# Fitting a helical minibinder to biotin carboxyl carrier protein

The surface this binder covers is a patchwork of helix, strands and loops, with oily side chains set among charged ones. It belongs to the biotin carboxyl carrier protein of acetyl-CoA carboxylase. All structures and binding outcomes here are computed, not measured.

Target sequence: MDLRKLKTLIDLVAESSISELEITEAEGRVRIVKAPPPSAQPAPVAQVVQIPASQPAAAAQAPAAAAPAQQAAAPAPSRGKTVKSPMVGTLYRAPNPEADPFVTVGSTVKVGDTLCIIEAMKLMNEIESEFAGTVVEILVENGQPIEYGQPLFVIE

Starting 81-residue binder: GLSERERRRREGLMYMRELIAIGQNLKARIFELQREGSRGARAEAKFLKKLLTLAVTEMHEAVEENRDPELARMTRDFQNQ

In silico complex, binder last:
């Protein structure tokens, strides 16, 4: 599922009177639930009227949101692709203190491979690689506090 | 003008409150699935963590777009629960 599509779904649930949305995908099932209403009022069709026709057409165009990065005109080097933190938290390089790190410099990874865990919101959030390649640099240490957008790994 | 700035601020606050509500619901469901502990529940919880990550990313983007200290406070408070 595309990240932009997920953002749109979250926004739709947040702005509508529906109390639950469930979508099943190959990787799992998504269920988004608002606080239950005091009564099960039937939602009128009006909650889907937000876009009789045109908003989805505009949104269905090329979602060029990622395109802004195209300003990197230097072909010189994709020296590597940087995996950045999506949240504030504490980074752990292994699933527990006695385990080997998920990756080290020289590890080969595929898209979706776990690189580290960030403890945030009282959850252990596995951070998956957005890129396939070789880990050429690790910019963080086990137990390090990290910020949103902080570079964590470089993959070539 | 000033009315437009105030409207933008109100819209940002509404959006942030809704993102936080979604995030709270995702957390609650994730904890329920972790308590269940089956292989299917763990897979579903992993997927919901990805959605929670997306919601948190949107909170941070809203903070940067609006440069509103109240949005930053709300995001920090959510992350610290």
């Amino acid at each position: 599922m595309d990240l932009r599509k997920l953002k749109t779904l979250i926004d739709l649930v947040a702005e509508s009177s529906i109390s639950e949305l469930e979508i099943t995908e190959a990787e799992g099932r998504v269920r988004i639930v608002k606080a239950p209403p005091p009564s099960a009022q039937p939602a009128p069709v009006a909650q889907v009227v937000q876009i009789p026709a045109s908003q989805p057409a505009a949104a269905a165009q090329a979602p060029a949101a990622a395109a802004p990065a195209q300003q990197a005109a230097a072909p010189a080097p994709s020296r590597g692709k940087t995996v950045k933190s999506p949240m504030v938290g504490t980074l752990y390089r292994a699933p527990n203190p006695e385990a080997d790190p998920f990756v080290t410099v020289g590890s080969t990874v595929k898209v979706g491979d776990t690189l580290c865990i960030i403890e945030a919101m009282k959850l252990m959030n596995e951070i998956e690689s957005e890129f396939a390649g070789t880990v050429v640099e690790i910019l963080v240490e086990n137990g390090q506090p990290i910020e949103y957008g902080q570079p964590l790994f470089v993959i070539e | 003008g000033l009315s437009e700035r105030e409207r933008r601020r109100r819209e940002g606050l509404m959006y942030m409150r809704e993102l936080i509500a979604i995030g709270q619901n995702l957390k609650a469901r994730i904890f329920e699935l972790q308590r269940e502990g089956s292989r299917g529940a763990r897979a579903e919880a992993k997927f919901l963590k990805k959605l929670l990550t997306l919601a948190v990313t949107e909170m941070h983007e809203a903070v940067e777009e609006n440069r509103d200290p109240e949005l930053a406070r709300m995001t920090r408070d959510f992350q610290n629960q």

Each step alters the incumbent, the best design so far. Residues are the binder's unless marked as the target's.

## Step 1: F47->R and Q79->M

Problem: F47, in helix 2, has no lasting target contact, while Q79, in helix 3, hydrogen-bonds to target V88's backbone. Would you expect these changes to loosen the binder's hold?

Solution: No, the predicted hold tightens, and both stay. R47 hydrogen-bonds to target E15's backbone, and M79 lies against target V88 and M121. Methionine plausibly suits those oily neighbours, but the pose also shifts, blurring the credit.

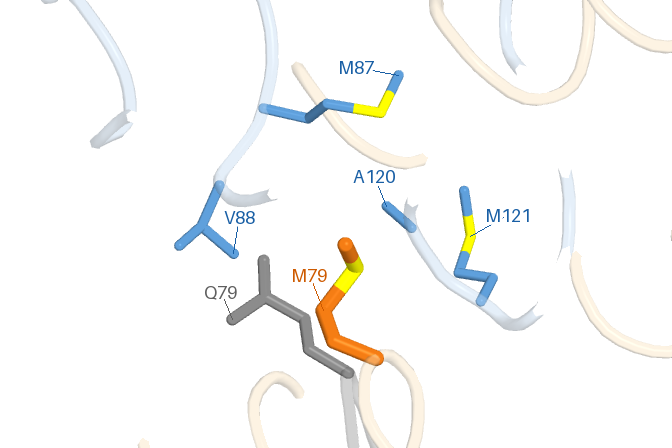
Q79->M (old side chain gray, new orange) beside target M87, V88, A120 and M121 (blue). The close-ups each come from a single predicted structure, whose polar contacts are dashed; some don't hold up in repeat predictions, and the text doesn't count them.

## Step 2: M14->L and K27->R

Problem: In helix 1, M14 lacks a regular partner and K27 rests on target M121. Can you say whether this pair raises predicted binding?

Solution: It does, and both carry forward. L14 meets target E25, and R27 adds a hydrogen bond to target M121's backbone. Either could contribute.

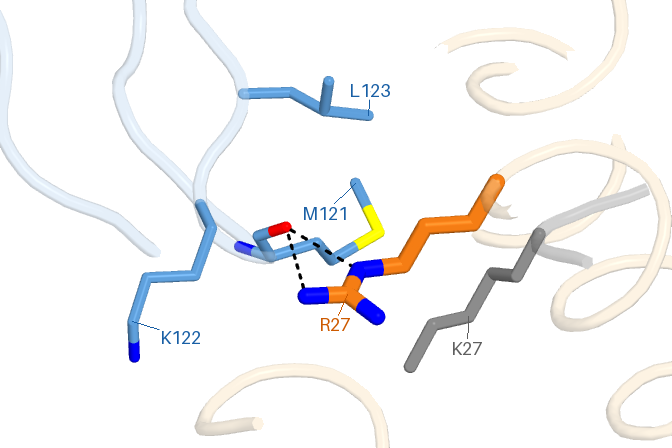
K27->R beside target M121, K122 and L123.

## Step 3: E18->A and L54->R

Problem: E18, in helix 1, touches target L9 and L21, and L54, in helix 2, touches target L12. Do these changes sacrifice predicted strength?

Solution: No, it is roughly preserved, and the incumbent stands. A18 keeps target L9, while R54 forms salt bridges with target D11 and E15, for no net gain.

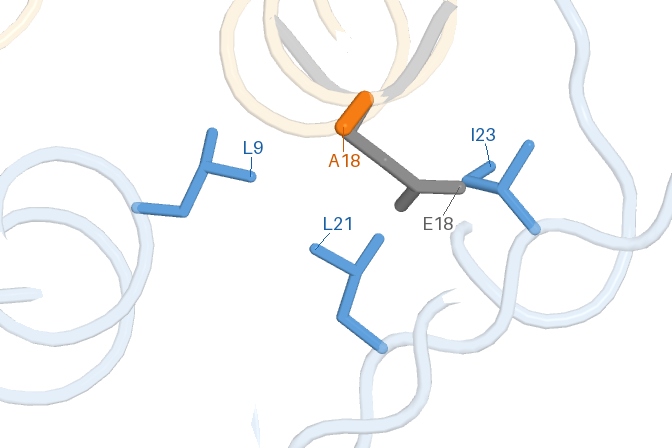
E18->A near target L9, L21 and I23, with the old binder overlaid on the new pose.

## Step 4: E18->A, L51->V and N66->V

Problem: E18 still touches target L9 and L21. In helix 2, L51 meets target E15 and N66 has no consistent contact. Would you expect a looser hold?

Solution: No, the modelled hold tightens, and all three stay. A18 keeps target L9, V51 keeps target E15, and V66 remains unengaged. Nearby, L14 gains target M1 and I23. Removing a charge from among leucines may help, though the same change brought no net gain in step 3.

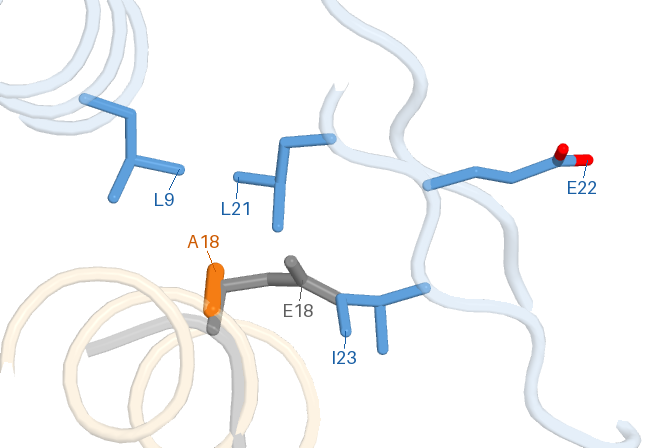
E18->A beside target L9, L21, E22 and I23.

## Step 5: A55->L and E64->Y

Problem: In helix 2, A55 sits against target L12 and E64 against target Y148. Do larger side chains raise predicted binding?

Solution: They don't; they lower it, and are dropped. Both keep their partners, while F31 loses target K122. The bulk may nudge the binder out of place.

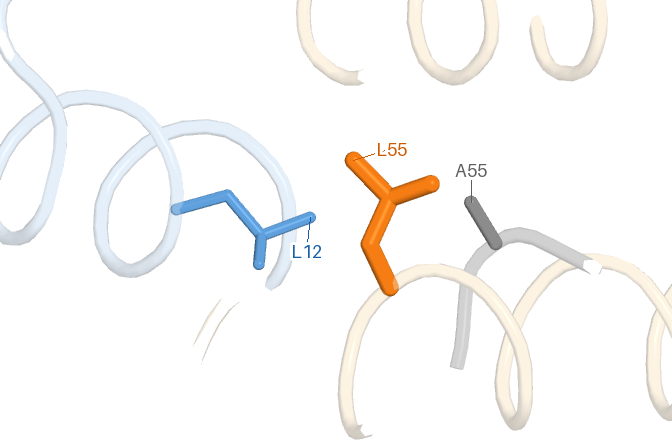
A55->L beside target L12.

## Step 6: R10->Y and Q81->E

Problem: R10, in helix 1, forms a salt bridge with target E27, and the terminal Q81 grazes target M121 and K122. Does this pair sacrifice computed strength?

Solution: Yes, so the incumbent remains. Y10 touches target E27 without pairing charges, a possible cost. E81 gains a backbone hydrogen bond with target K122, but R27 loses its bond to target M121.

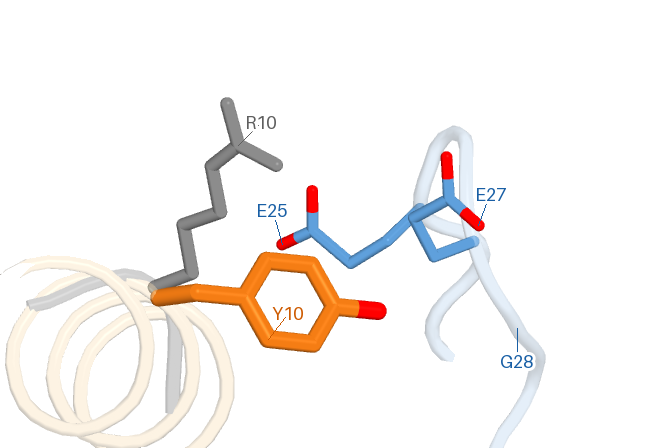
R10->Y near target E25, E27 and G28, with the old binder overlaid on the new pose.

## Step 7: A18->E and F78->D

Problem: A18 touches target L9, and F78, in helix 3, leans on target M121. Would you expect two acids to loosen the hold?

Solution: Yes, the predicted hold loosens greatly, and both are rejected. No reliable pose emerges, so contacts cannot be read. Since earlier designs tolerate E18, the likelier culprit is the charge replacing F78's oily ring.

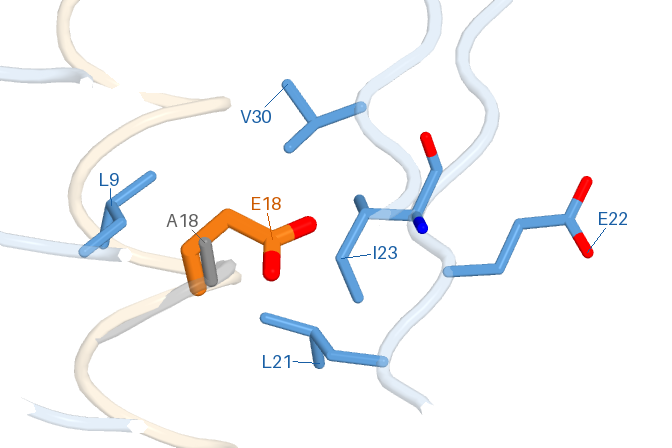
A18->E near target L9, L21 and I23, with the variant placed on the earlier pose.

## Step 8: L13->I and L14->E

Problem: In helix 1, L13 brushes target E25, while L14 contacts target M1, I23, E25, G28 and V30. Do these changes raise predicted binding?

Solution: They don't; it is about flat, and neither is kept. I13 has no stable contact and E14 only skims target T24. L14's packing apparently matters less than its reach suggests.

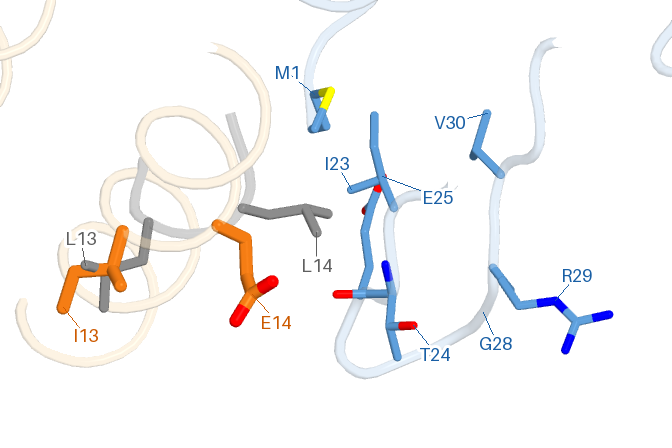
L13->I and L14->E near target M1, I23, T24 and E25.

## Step 9: A21->Q and E58->N

Problem: A21, in helix 1, scarcely reaches target I18, L21 and I23. E58, in helix 2, pairs with target R4's charge and touches target T8. Is modelled strength sacrificed?

Solution: No, it holds about level, and the incumbent stays. Q21 settles against target L21, and N58 keeps only target T8. The salt bridge may be dispensable, or offset by the new packing.

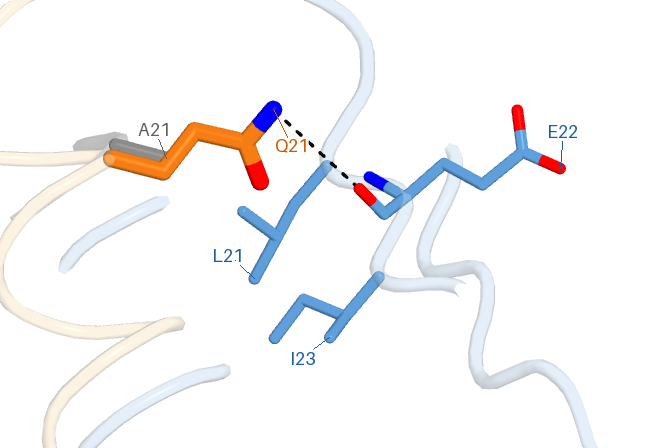
A21->Q beside target L21, E22 and I23.

## Step 10: R10->N, F78->W and Q81->D

Problem: R10 pairs with target E27, F78 rests on target M121, and Q81 grazes target M121 and K122. Would you expect this trio to loosen the hold?

Solution: Yes, the computed hold loosens, and none is kept. N10 gives up the salt bridge, W78 retains target M121, and D81 makes a backbone hydrogen bond with target K122. M79 loses target M87 and V88, perhaps displaced by the larger ring.

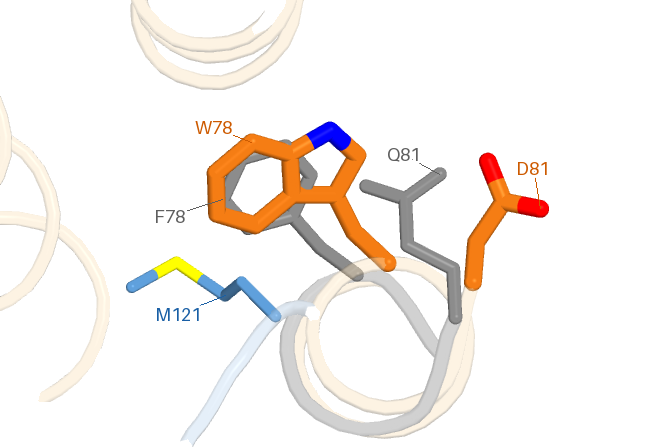
F78->W and Q81->D near target M121.

## Step 11: T53->F and E61->L

Problem: In helix 2, T53 nestles against target P86 and M87, and E61 hydrogen-bonds to target Y148. Do oilier residues raise predicted binding?

Solution: They don't; it falls sharply, and both are discarded. F53 reaches additionally to target N125 and I127, but L61 hardly meets target Y148, and T57 loses its hydrogen bond to target P86. Crowding and lost polar bonds are plausible causes.

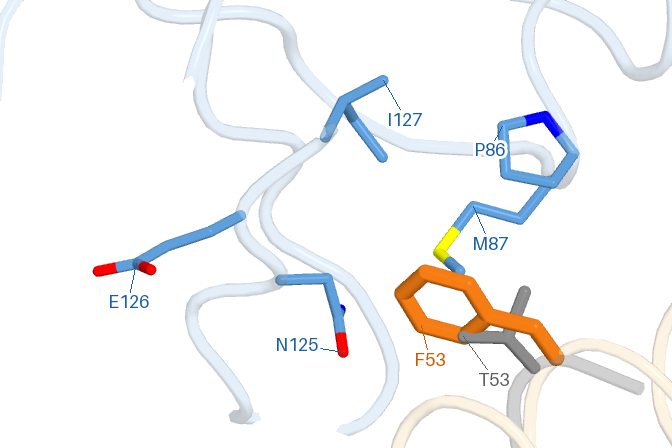
T53->F beside target P86, M87, N125 and I127.

## Step 12: N25->E, R47->Y and M79->Y

Problem: N25, in helix 1, touches target I18, R47 pairs with target E15, and M79 covers target M87, V88 and M121. Do these changes sacrifice predicted strength?

Solution: No, it is about the same, so the incumbent continues. E25 hydrogen-bonds to target S17, Y47 to target E15, and Y79 to target V88's backbone while still touching target M121. These may balance losses that include R27's hydrogen bond.

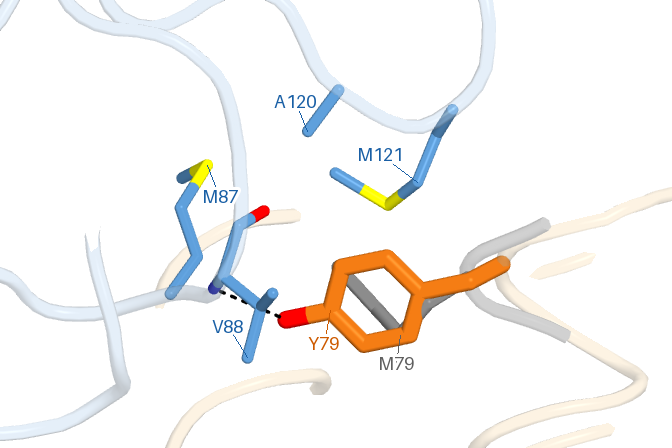
M79->Y near target M87, V88 and M121, with the old binder overlaid on the new pose.

## Step 13: Y15->S, I22->Y and T57->V

Problem: In helix 1, Y15 covers target M1, K5 and L9, and I22 sits among target L12, V13, I18 and L21. T57, in helix 2, hydrogen-bonds to target P86's backbone. Would you expect a looser hold?

Solution: Yes, the prediction is looser, and all are dropped. S15 makes little contact, and V57's side chain cannot hydrogen-bond. Y22 bonds to the target backbone at L12 and V13 but loses target L21. Any of these could be costly.

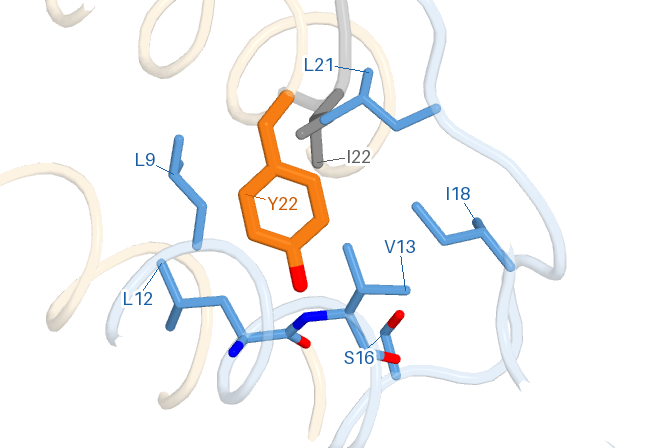
I22->Y among target L12, V13, I18 and L21.

## Step 14: Y15->F and N25->D

Problem: Y15 lies across target M1, K5 and L9, and N25 meets target I18. Does this pair raise modelled binding?

Solution: It doesn't; little changes, and neither is adopted. F15 keeps the same partners, suggesting the hydroxyl is optional, and D25 hydrogen-bonds to target S17's backbone.

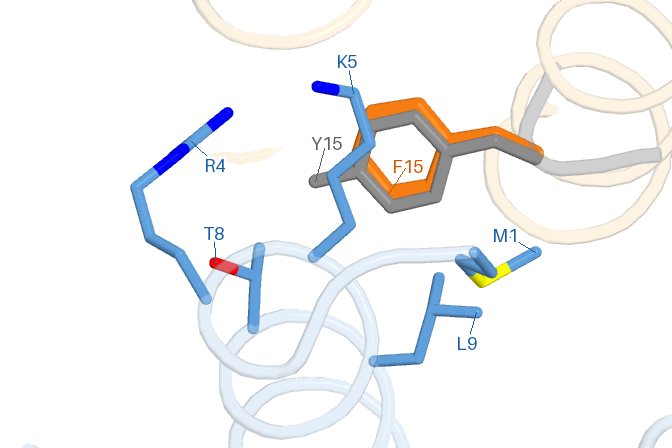
Y15->F beside target M1, K5 and L9.

## Step 15: A21->V and K49->Y

Problem: A21 skims target I18, L21 and I23, while K49, in helix 2, hydrogen-bonds to target M124's backbone. Is predicted strength sacrificed?

Solution: Yes, heavily, and the incumbent stands. V21 touches target L21, Y49 trades the bond for packing against target M87 and N125, and target E128 switches its salt bridge from K50 to K46. Position 21 accepts glutamine in step 9, so suspicion falls on losing lysine's slender hydrogen-bond donor.

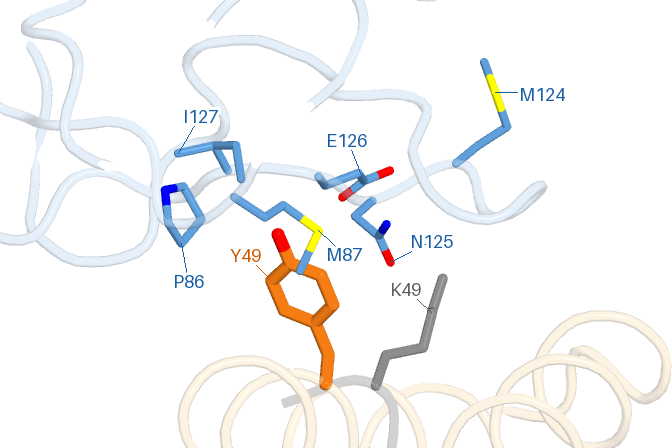
K49->Y beside target M87, M124 and N125.

## Step 16: A55->L and F78->I

Problem: A55 touches target L12, and F78 touches target M121. Would you expect these oily swaps to loosen the hold?

Solution: Yes, the modelled hold is far looser, and neither stays. Both keep their partners, but V56, H60 and E61 lose packing against target M121, M87 and Y148, respectively. The altered shapes may unseat helix 2.

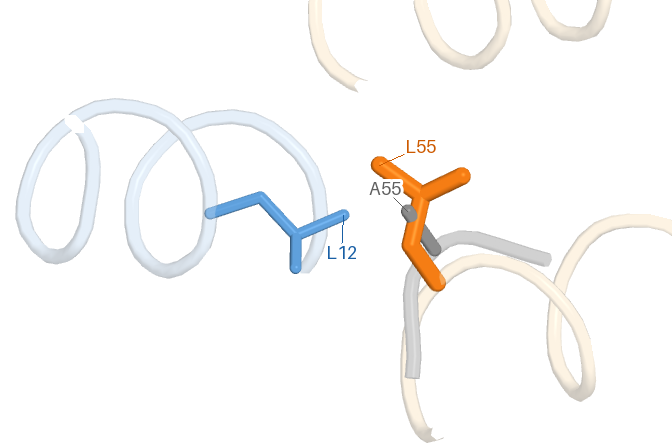
A55->L next to target L12.

## What this target wants

The best design comes from step 4 and is predicted to bind far better than the start. It carries M14->L, E18->A, K27->R, F47->R, L51->V, N66->V and Q79->M.

Final sequence: GLSERERRRREGLLYMRALIAIGQNLRARIFELQREGSRGARAEAKRLKKVLTLAVTEMHEAVEEVRDPELARMTRDFMNQ

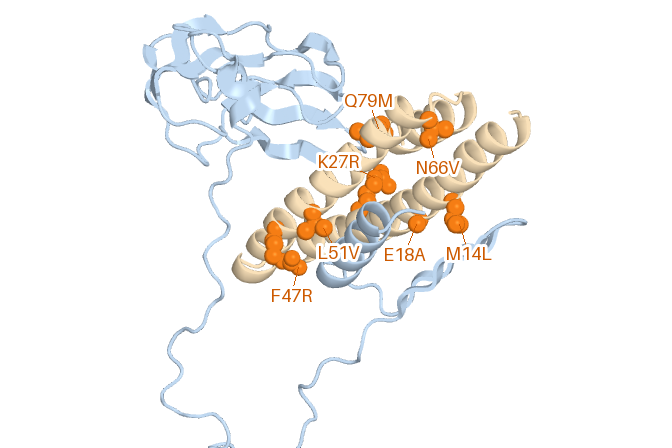
The final complex, with the target pale blue, the binder pale orange and changed side chains as orange spheres.

Because changes come in groups, single-position lessons are inferences. The predictions favor oily packing around target M121, with phenylalanine at binder position 78 and methionine, or possibly tyrosine, at 79. Against the target's N-terminal helix, they favor an aromatic ring at 15, isoleucine at 22 and small alanine at 55.

They also favor well-placed polar groups: K49 and T57 bonding to the target backbone, E61 to target Y148, and R10 pairing with target E27. Binder positions 13, 14, 21, 25 and 58 look more forgiving. The things to avoid appear to be bulk at 53 or 55, charge or a different shape at 78, and trading helix 2's hydrogen bonds at 49, 57 and 61 for extra oily surface.